The starting design is a 63-residue minibinder that sits against a carbohydrate kinase FGGY C-terminal domain-containing protein from Strongyloidea.

Target sequence: MSRILAEVDRASSSLKNTPRSIPHINSLFIHERGSEDKGVEIRGLKTNTSLIDMLIGVCRGVIRNLFSLVPPELFISYGVKKLFLVGSAKQDRFLVHIKEYLKEHGANHIDLHLAETDTSAAYGIAL

Starting binder sequence: MAKELFKELKEYYYRKYSDEDYPDREPAFEIFYRENEDGEPVVAIELPLDDGEYMVLRLEIDD

Predicted starting complex, target first:
Amino acid sequence: MSRILAEVDRASSSLKNTPRSIPHINSLFIHERGSEDKGVEIRGLKTNTSLIDMLIGVCRGVIRNLFSLVPPELFISYGVKKLFLVGSAKQDRFLVHIKEYLKEHGANHIDLHLAETDTSAAYGIAL
Amino acid sequence: MAKELFKELKEYYYRKYSDEDYPDREPAFEIFYRENEDGEPVVAIELPLDDGEYMVLRLEIDD
Repeated sequence: MSRILAEVDRASSSLKNTPRSIPHINSLFIHERGSEDKGVEIRGLKTNTSLIDMLIGVCRGVIRNLFSLVPPELFISYGVKKLFLVGSAKQDRFLVHIKEYLKEHGANHIDLHLAETDTSAAYGIAL
Repeated sequence: MAKELFKELKEYYYRKYSDEDYPDREPAFEIFYRENEDGEPVVAIELPLDDGEYMVLRLEIDD
């Protein structure tokens, strides 16, 4: 599993340089009780879609679903200057989609900061 | 301003859930009003992922 995720990270960081057949996946969050009955939708699946392409699509879907619920337009309206990324948000497989979504929605002026210490600081935040 | 952003994000987030056909639906992630290391208010979006992984987006406003 970790080798696959490392490959997803590498592929995600080079998306603009390498054409891929990435499907559109409606990635449901864990603990969405009603959504468990609805099922996942996949669009644009082709015979040449690889497992890596599918996983990129899942990660993109997670980020797009997140921002559909917490729209960056509100960040702009309230003068958000910095966005700190903690935990898995720092991984290339998510980070590239965060950057692209912010750009698409006029929010790429917000400074992205990758938190240096995520294990100890993250547990303190959760407490 | 961070407190008003927090309220607006929570209202938008919960409105999306209340407009669905799933009336018992619980939020998949939570939005918090917290403080950073300097005591300044921040808004934190905390999303649990599978297998103990998690994602936090922390929003900081000047003033």

The binder's third strand pairs, backbone to backbone, with the target stretch from Lys81 to Ser88. From that strand, Met55, Leu57 and Leu59 reach a hydrophobic target surface that includes Ile63, Leu66, Phe67 and Phe75. The binder's first helix lies across target Leu69, Leu74 and Tyr78. All structures and effects on binding described here are computed, not measured.

What does Y13E/D24T/E60Q do to the starting design?

Predicted affinity is essentially unchanged, and the start remains the running best. Binder Glu13 gives up the tyrosine's contact with target Leu69, though binder Tyr17 now meets that residue and may compensate. Thr24 only grazes target His31, while Gln60 preserves the strand pairing and the contact with target Phe84.

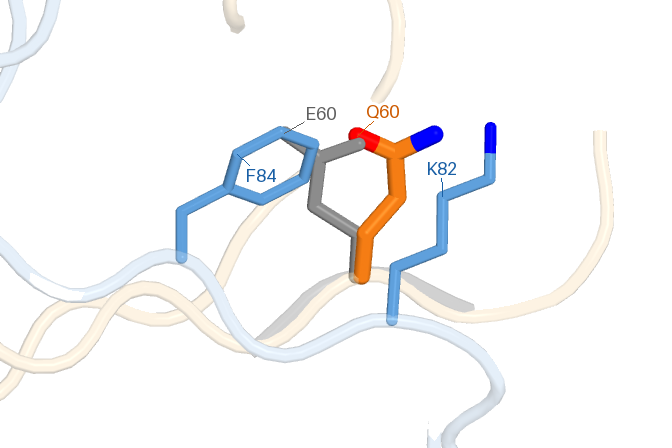
E60Q, with the old side chain in gray, the new one in orange, and target Lys82 and Phe84 in blue. Each close-up shows one of several predicted models, with close polar atoms joined by dashes; a bond that most other predictions lack is treated as absent in the text.

How does E53I/L57E fare?

Predicted binding is far weaker, and the binder can no longer be placed reliably. Its Glu53 had hydrogen-bonded to target Ser88, and its Leu57 had nestled among target Leu66, Phe67, Leu83 and Leu85. Burying a charge in that oily pocket is the likeliest cause, although neither change is tested alone.

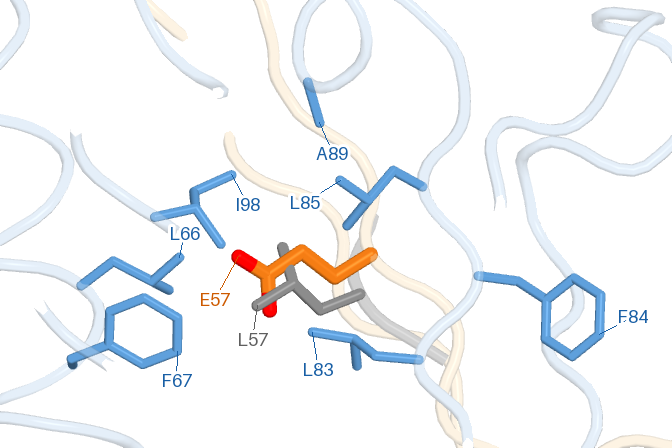
L57E among target Leu66, Phe67, Leu83 and Leu85.

What follows from L9F/K16E/L47F?

Predicted affinity is lower. Binder Phe9 meets the same residues as the leucine, Phe47 extends from target Phe29 to Leu66, Leu69 and Val70, and Glu16 lets go of target Leu69. Binder Leu5 and Leu49 also lose contacts, suggesting that the larger rings displace their neighbours.

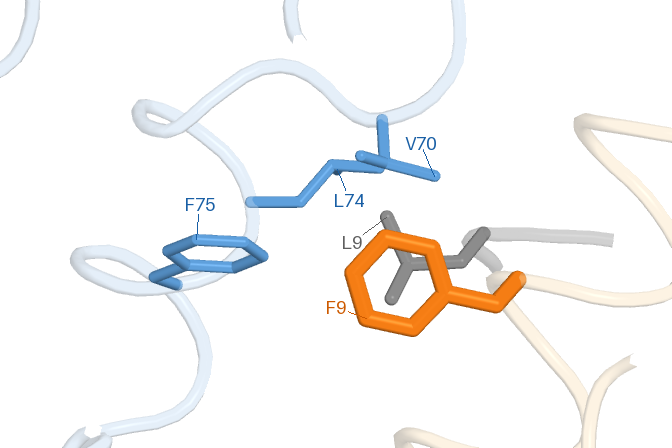
L9F beside target Val70, Leu74 and Phe75.

Where does Y12H/V56I leave the design?

Predicted binding is about the same, and neither change is kept. Binder His12 still rests on target Pro71 and Leu74, trading its packing against Leu69 for a hydrogen bond to that residue's backbone. Ile56 pairs with and touches target Val86 just as the valine does.

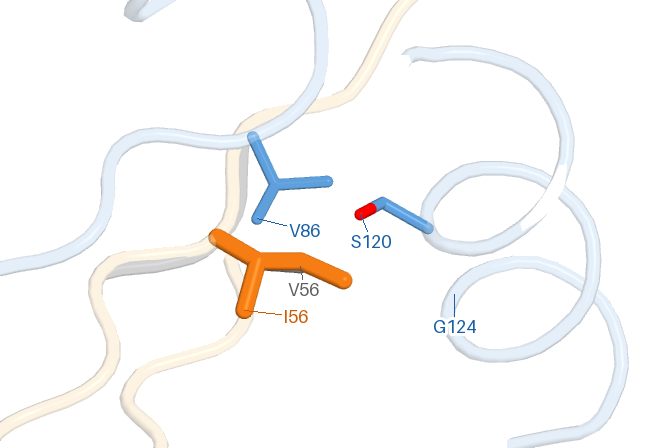
V56I near target Val86, Ser120 and Gly124.

What is the effect of F29L/V56I?

Predicted affinity is higher, and this variant becomes the running best. Binder Leu29 keeps target Leu69 and Val70 but drops the ring's contacts with target Phe29 and Leu66. Ile56 now also reaches target Tyr123, and binder Asp19 forms a salt bridge with target Lys38. Since V56I brought no gain alongside Y12H, the smaller residue at 29 may help the binder settle, but it is not tested alone.

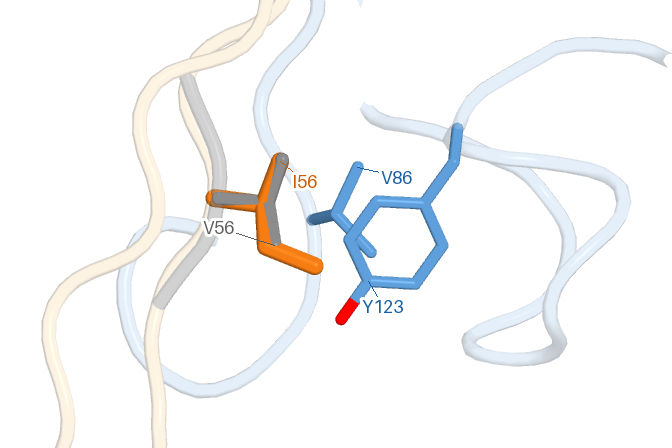
V56I with target Val86 and Tyr123.

With F29L/V56I carried forward, what does E8Q/E26K/E60S do?

It weakens predicted binding. Binder Gln8 keeps target Tyr78 but loses Leu74, and Lys26 stays against target His31. Ser60 maintains the strand pairing yet seems too short to reach target Phe84. The salt bridge from binder Asp19 also disappears.

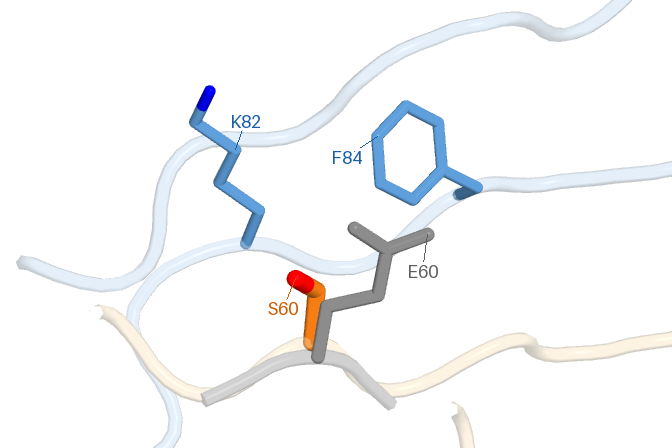
E60S beside target Lys82 and Phe84.

How does E8A/I61E compare with the running best?

Its predicted affinity is lower. Binder Ala8 no longer reaches target Leu74. Ile61 had rested on target Gly79 and Val80, whereas glutamate only skims Gly79 and Lys81. Both changes remove nonpolar contact, so either could contribute.

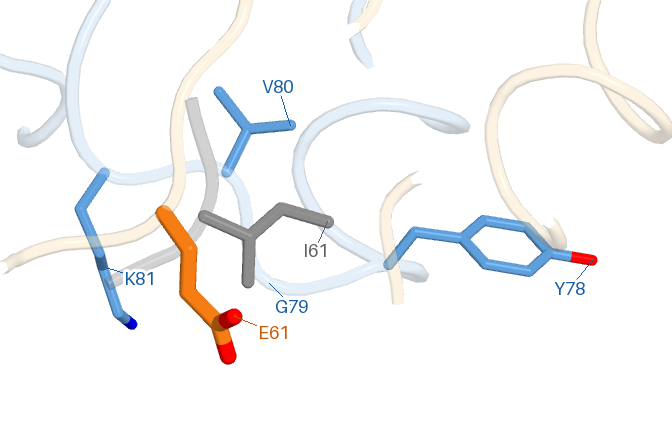
I61E near target Tyr78, Gly79, Val80 and Lys81.

What happens with D50Y/Y54K/L57F?

Predicted binding is weaker. Binder Tyr50 exchanges a salt bridge with target Arg33 for contact with Ile30. Lys54 keeps the backbone pairing with target Ser88 but loses the tyrosine's contact with Gly87 and its hydrogen bond to the Asp118 backbone. Phe57 reaches further, to target Ala89 and Ile98, which either fails to offset those losses or crowds the pocket.

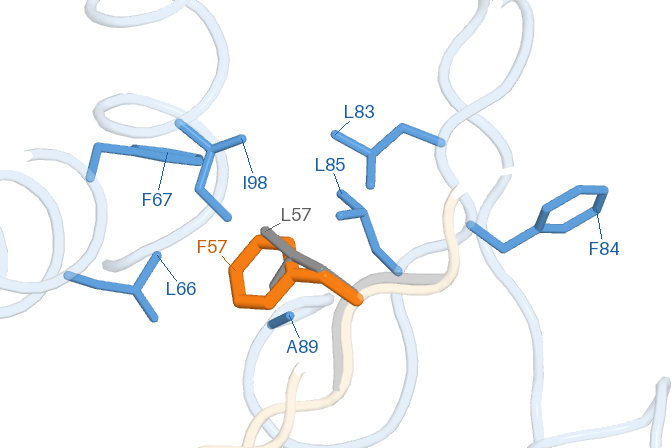
L57F among target Leu66, Phe67, Leu83, Leu85, Ala89 and Ile98.

How does the design respond to D21E/Y22H/I61R?

The result is lower predicted affinity. Binder Glu21 remains near the like charge of target Asp37, and His22 loses the tyrosine's hydrogen bond to the target Glu36 backbone. Arg61 only brushes the target loop on which isoleucine rests. As with glutamate, a charged side chain seems a poor match there.

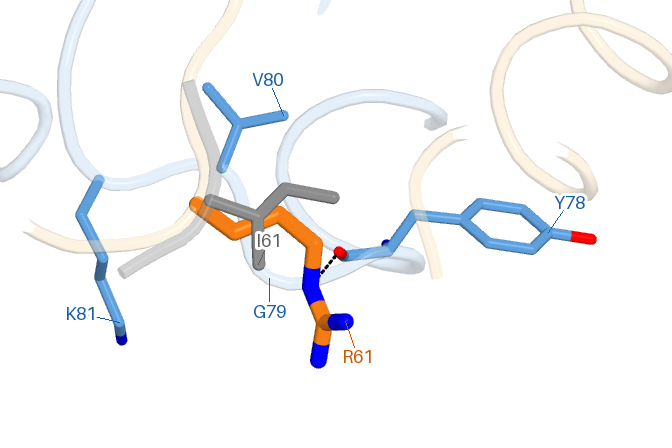
I61R alongside target Tyr78, Gly79, Val80 and Lys81.

What comes of Y12H/I56T/D62N?

Binding is predicted to be weaker. Binder Thr56 keeps target Val86 but loses Tyr123, Asn62 gives up a salt bridge with target Lys82, and His12 leaves target Leu74. Histidine was tolerated in an earlier variant, which points tentatively to the smaller, polar residue at 56 or the missing charge at 62.

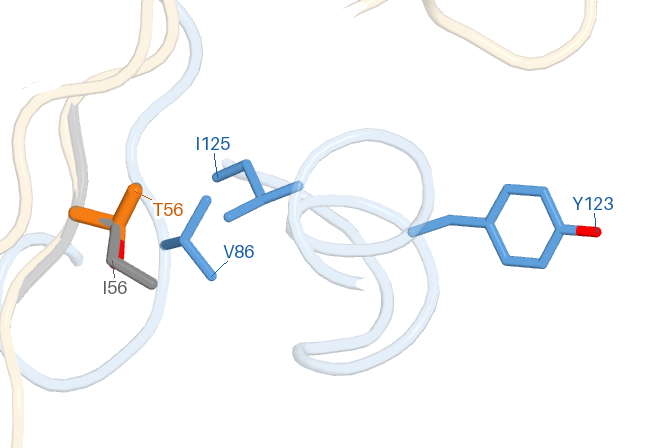
I56T with target Val86, Tyr123 and Ile125.

What if the changes are Y12H/I61E?

Predicted affinity falls below that of the running best. Binder His12 retains target Leu69, Pro71 and Leu74, while Glu61 loses the close fit against target Gly79 and Val80. That again suggests a need for a hydrophobic residue at 61.

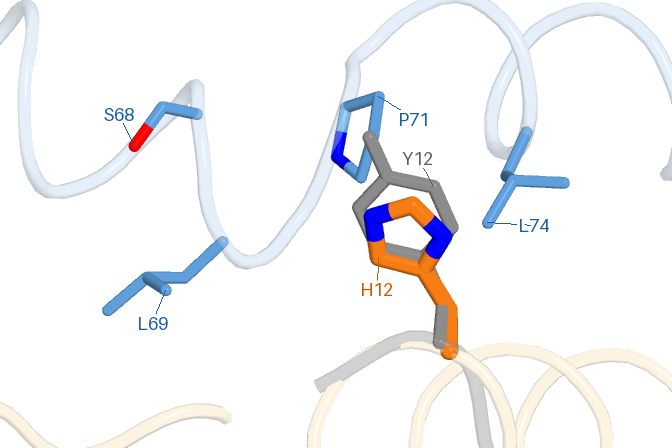
Y12H beside target Ser68, Leu69, Pro71 and Leu74.

How does R34E/E46R/D50S turn out?

This variant has weaker predicted binding. Binder Glu34 loses the arginine's contact with target Leu127, Arg46 loses the glutamate's hydrogen bond and packing with target Tyr123, and Ser50 cannot form the salt bridge to target Arg33. These outlying contacts appear to matter, though their shares cannot be separated.

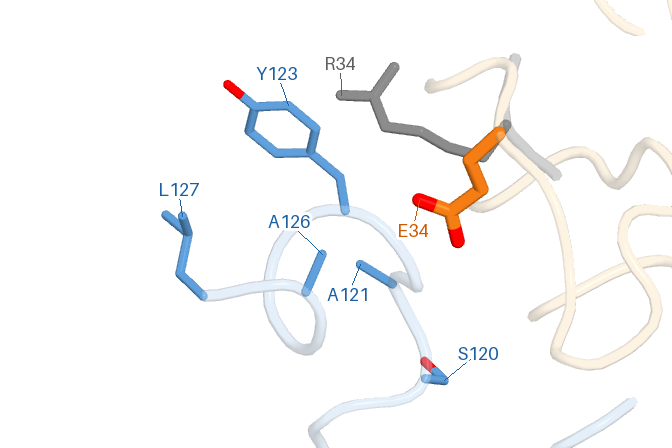
R34E near target Ser120, Tyr123 and Leu127.

What does Y13W/L57M/I61V bring?

It brings much lower predicted affinity. Binder Trp13 hardly meets target Leu69, and the shorter Val61 only grazes target Gly79 and Val80. Met57 touches the same pocket residues as leucine. All three replacements are hydrophobic, so shape and reach probably matter as well as oiliness.

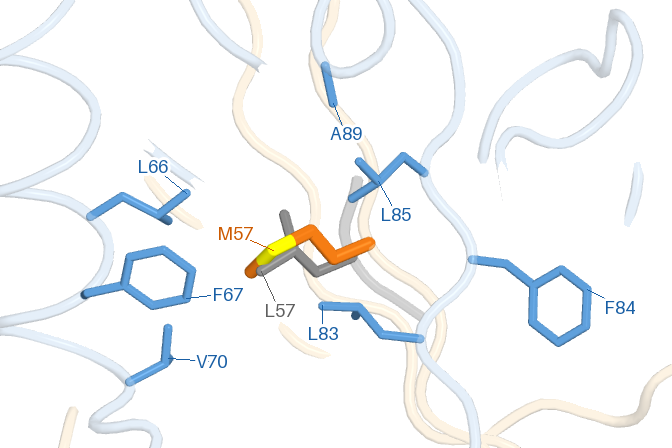
L57M among target Leu66, Phe67, Leu83 and Leu85.

Where does Y22L/Y54W stand against the running best?

Its predicted binding is weaker. Binder Leu22 loses the hydrogen bond to the target Glu36 backbone. Trp54 still pairs with target Ser88 but no longer rests on Gly87 or bonds to the Asp118 backbone. Each change removes a tyrosine hydroxyl, a plausible cost where target backbone groups offer partners.

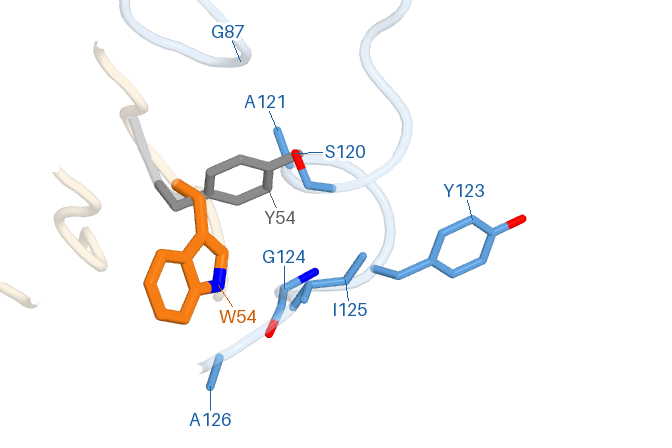
Y54W near target Gly87, Ser120 and Tyr123.

What is the outcome of L5V/D19A?

Predicted affinity is far lower. Binder Val5 keeps target Tyr78 but loses Leu74, and nearby Leu9 slips from target Leu74 and Phe75 to Tyr78. Ala19 cannot bridge to target Lys38, but that bridge also vanishes in variants with milder losses. A disturbed first helix is therefore the more likely explanation.

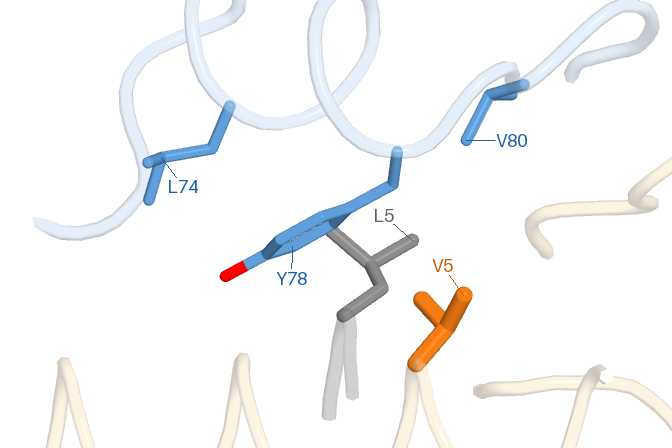
L5V beside target Leu74, Tyr78 and Val80.

How does A28S/L59M/E60Q perform?

It makes predicted binding much weaker. Binder Ser28 adds a hydrogen bond to the target Ile30 backbone, and Met59 still touches target Phe75 and Val80, but Gln60 loses its backbone pairing with target Lys81 and Lys82. Glutamine preserved that pairing earlier, so the longer methionine next door may be lifting the end of the strand.

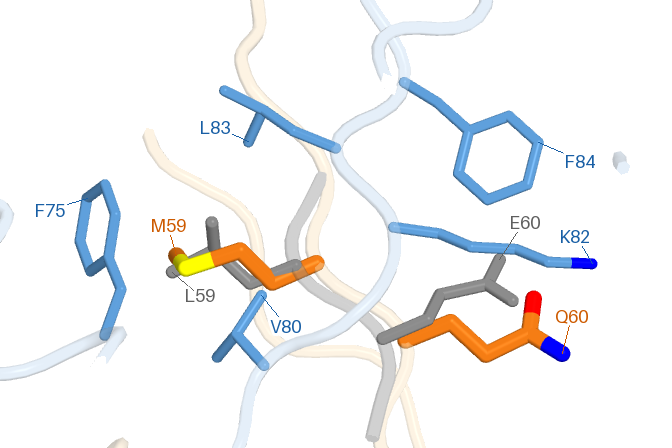
L59M and E60Q with target Phe75, Val80, Lys82 and Phe84.

What results from E4L/E8R/L49M?

Affinity is predicted to be lower. Binder Leu4 and Arg8 still lie against target Tyr78, Arg8 also keeps target Leu74, and Met49 stays on target Phe94. Binder Asp19 and Tyr22 lose contacts elsewhere, but the changed positions offer no clear explanation.

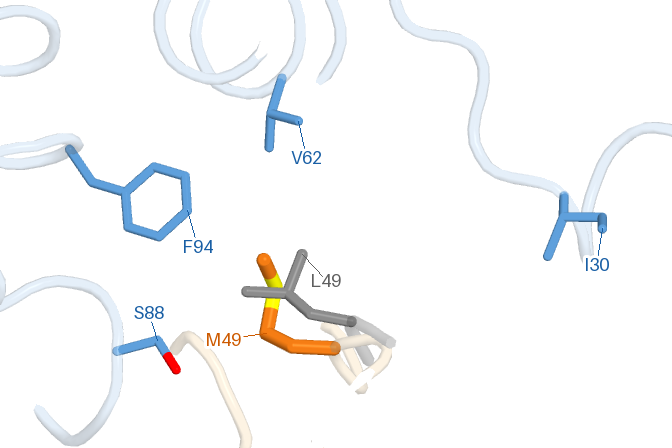
L49M near target Ile30, Val62, Ser88 and Phe94.

What does Y12F/A28S do to the running best?

Predicted binding becomes weaker. Binder Phe12 holds target Leu69 and Pro71 but loses Leu74, while Ser28 stays against target Phe29. Losing the polar tip at 12 could be responsible, as could adding one at 28 beside an aromatic ring.

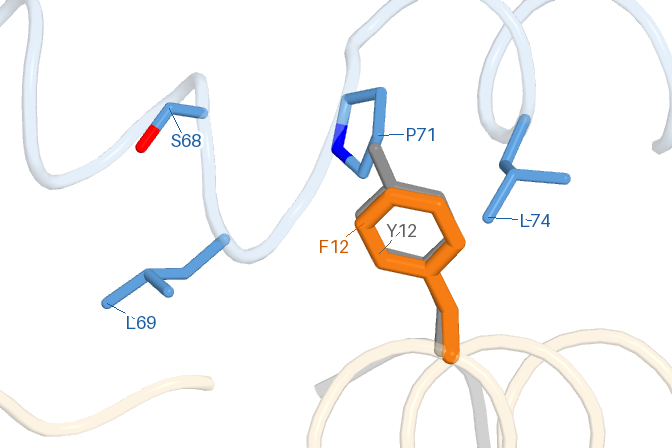
Y12F alongside target Ser68, Leu69, Pro71 and Leu74.

How does R58I/E60Q/D63N fare?

Predicted binding is stronger, and the variant becomes the running best. Binder Ile58 keeps the pairing and packing with target Phe84, exchanging the arginine's contacts with target Ala122 for contact with Tyr123. Gln60 behaves like the glutamate, and Asn63 gains a backbone hydrogen bond to target Lys82. A branched, strand-favoring side chain plausibly suits those aromatic neighbours, but no single change can take the credit.

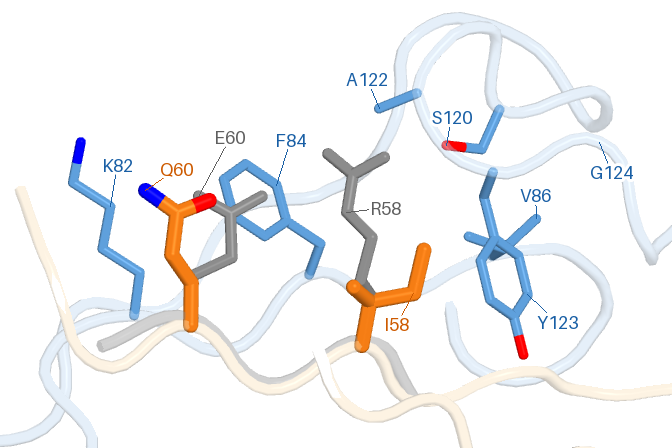
R58I and E60Q with target Lys82, Phe84, Ala122 and Tyr123.

The best design overall carries F29L/V56I/R58I/E60Q/D63N. Its predicted affinity is far higher than that of the start, and its interface is modelled with confidence.

Final binder sequence: MAKELFKELKEYYYRKYSDEDYPDREPALEIFYRENEDGEPVVAIELPLDDGEYMILILQIDN

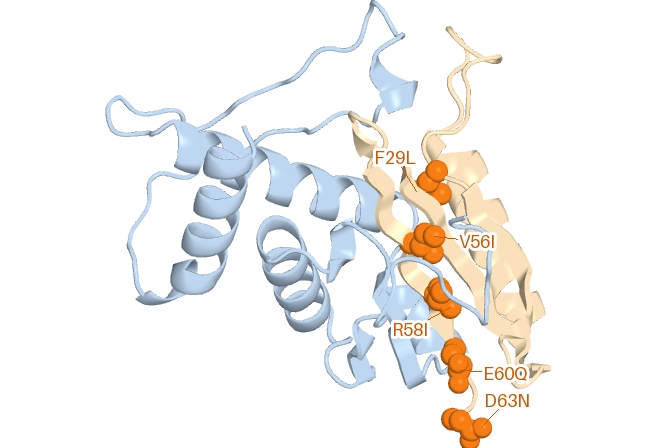
The whole final complex, with the target in pale blue, the binder in pale orange and the side chains that differ from the start as orange spheres.

Against this target, the predictions favor a binder strand that pairs along target Lys81 to Ser88 and carries hydrophobic side chains on both faces. On one face, binder Met55, Leu57 and Leu59 cover the surface around target Ile63, Phe67 and Phe75. On the other, isoleucines at 56 and 58 meet target Val86 and Phe84. Tyrosine at 54 and isoleucine at 61 secure the ends. In the binder's helix, the favored residues are leucines at 5 and 9 and a ring with a polar group at 12, with leucine at 29 in the following loop. Binder Asp50 opposite target Arg33 also appears worth keeping.

Because the changes come in groups, the warnings are inferences. The predictions disfavor charge at binder positions 57 and 61, shorter side chains at 5, 60 and 61, threonine at 56, methionine in place of the strand's leucines, and loss of the tyrosines at 22 and 54. They also give no support to larger rings at 9, 47 or 57, even where these touch more of the target.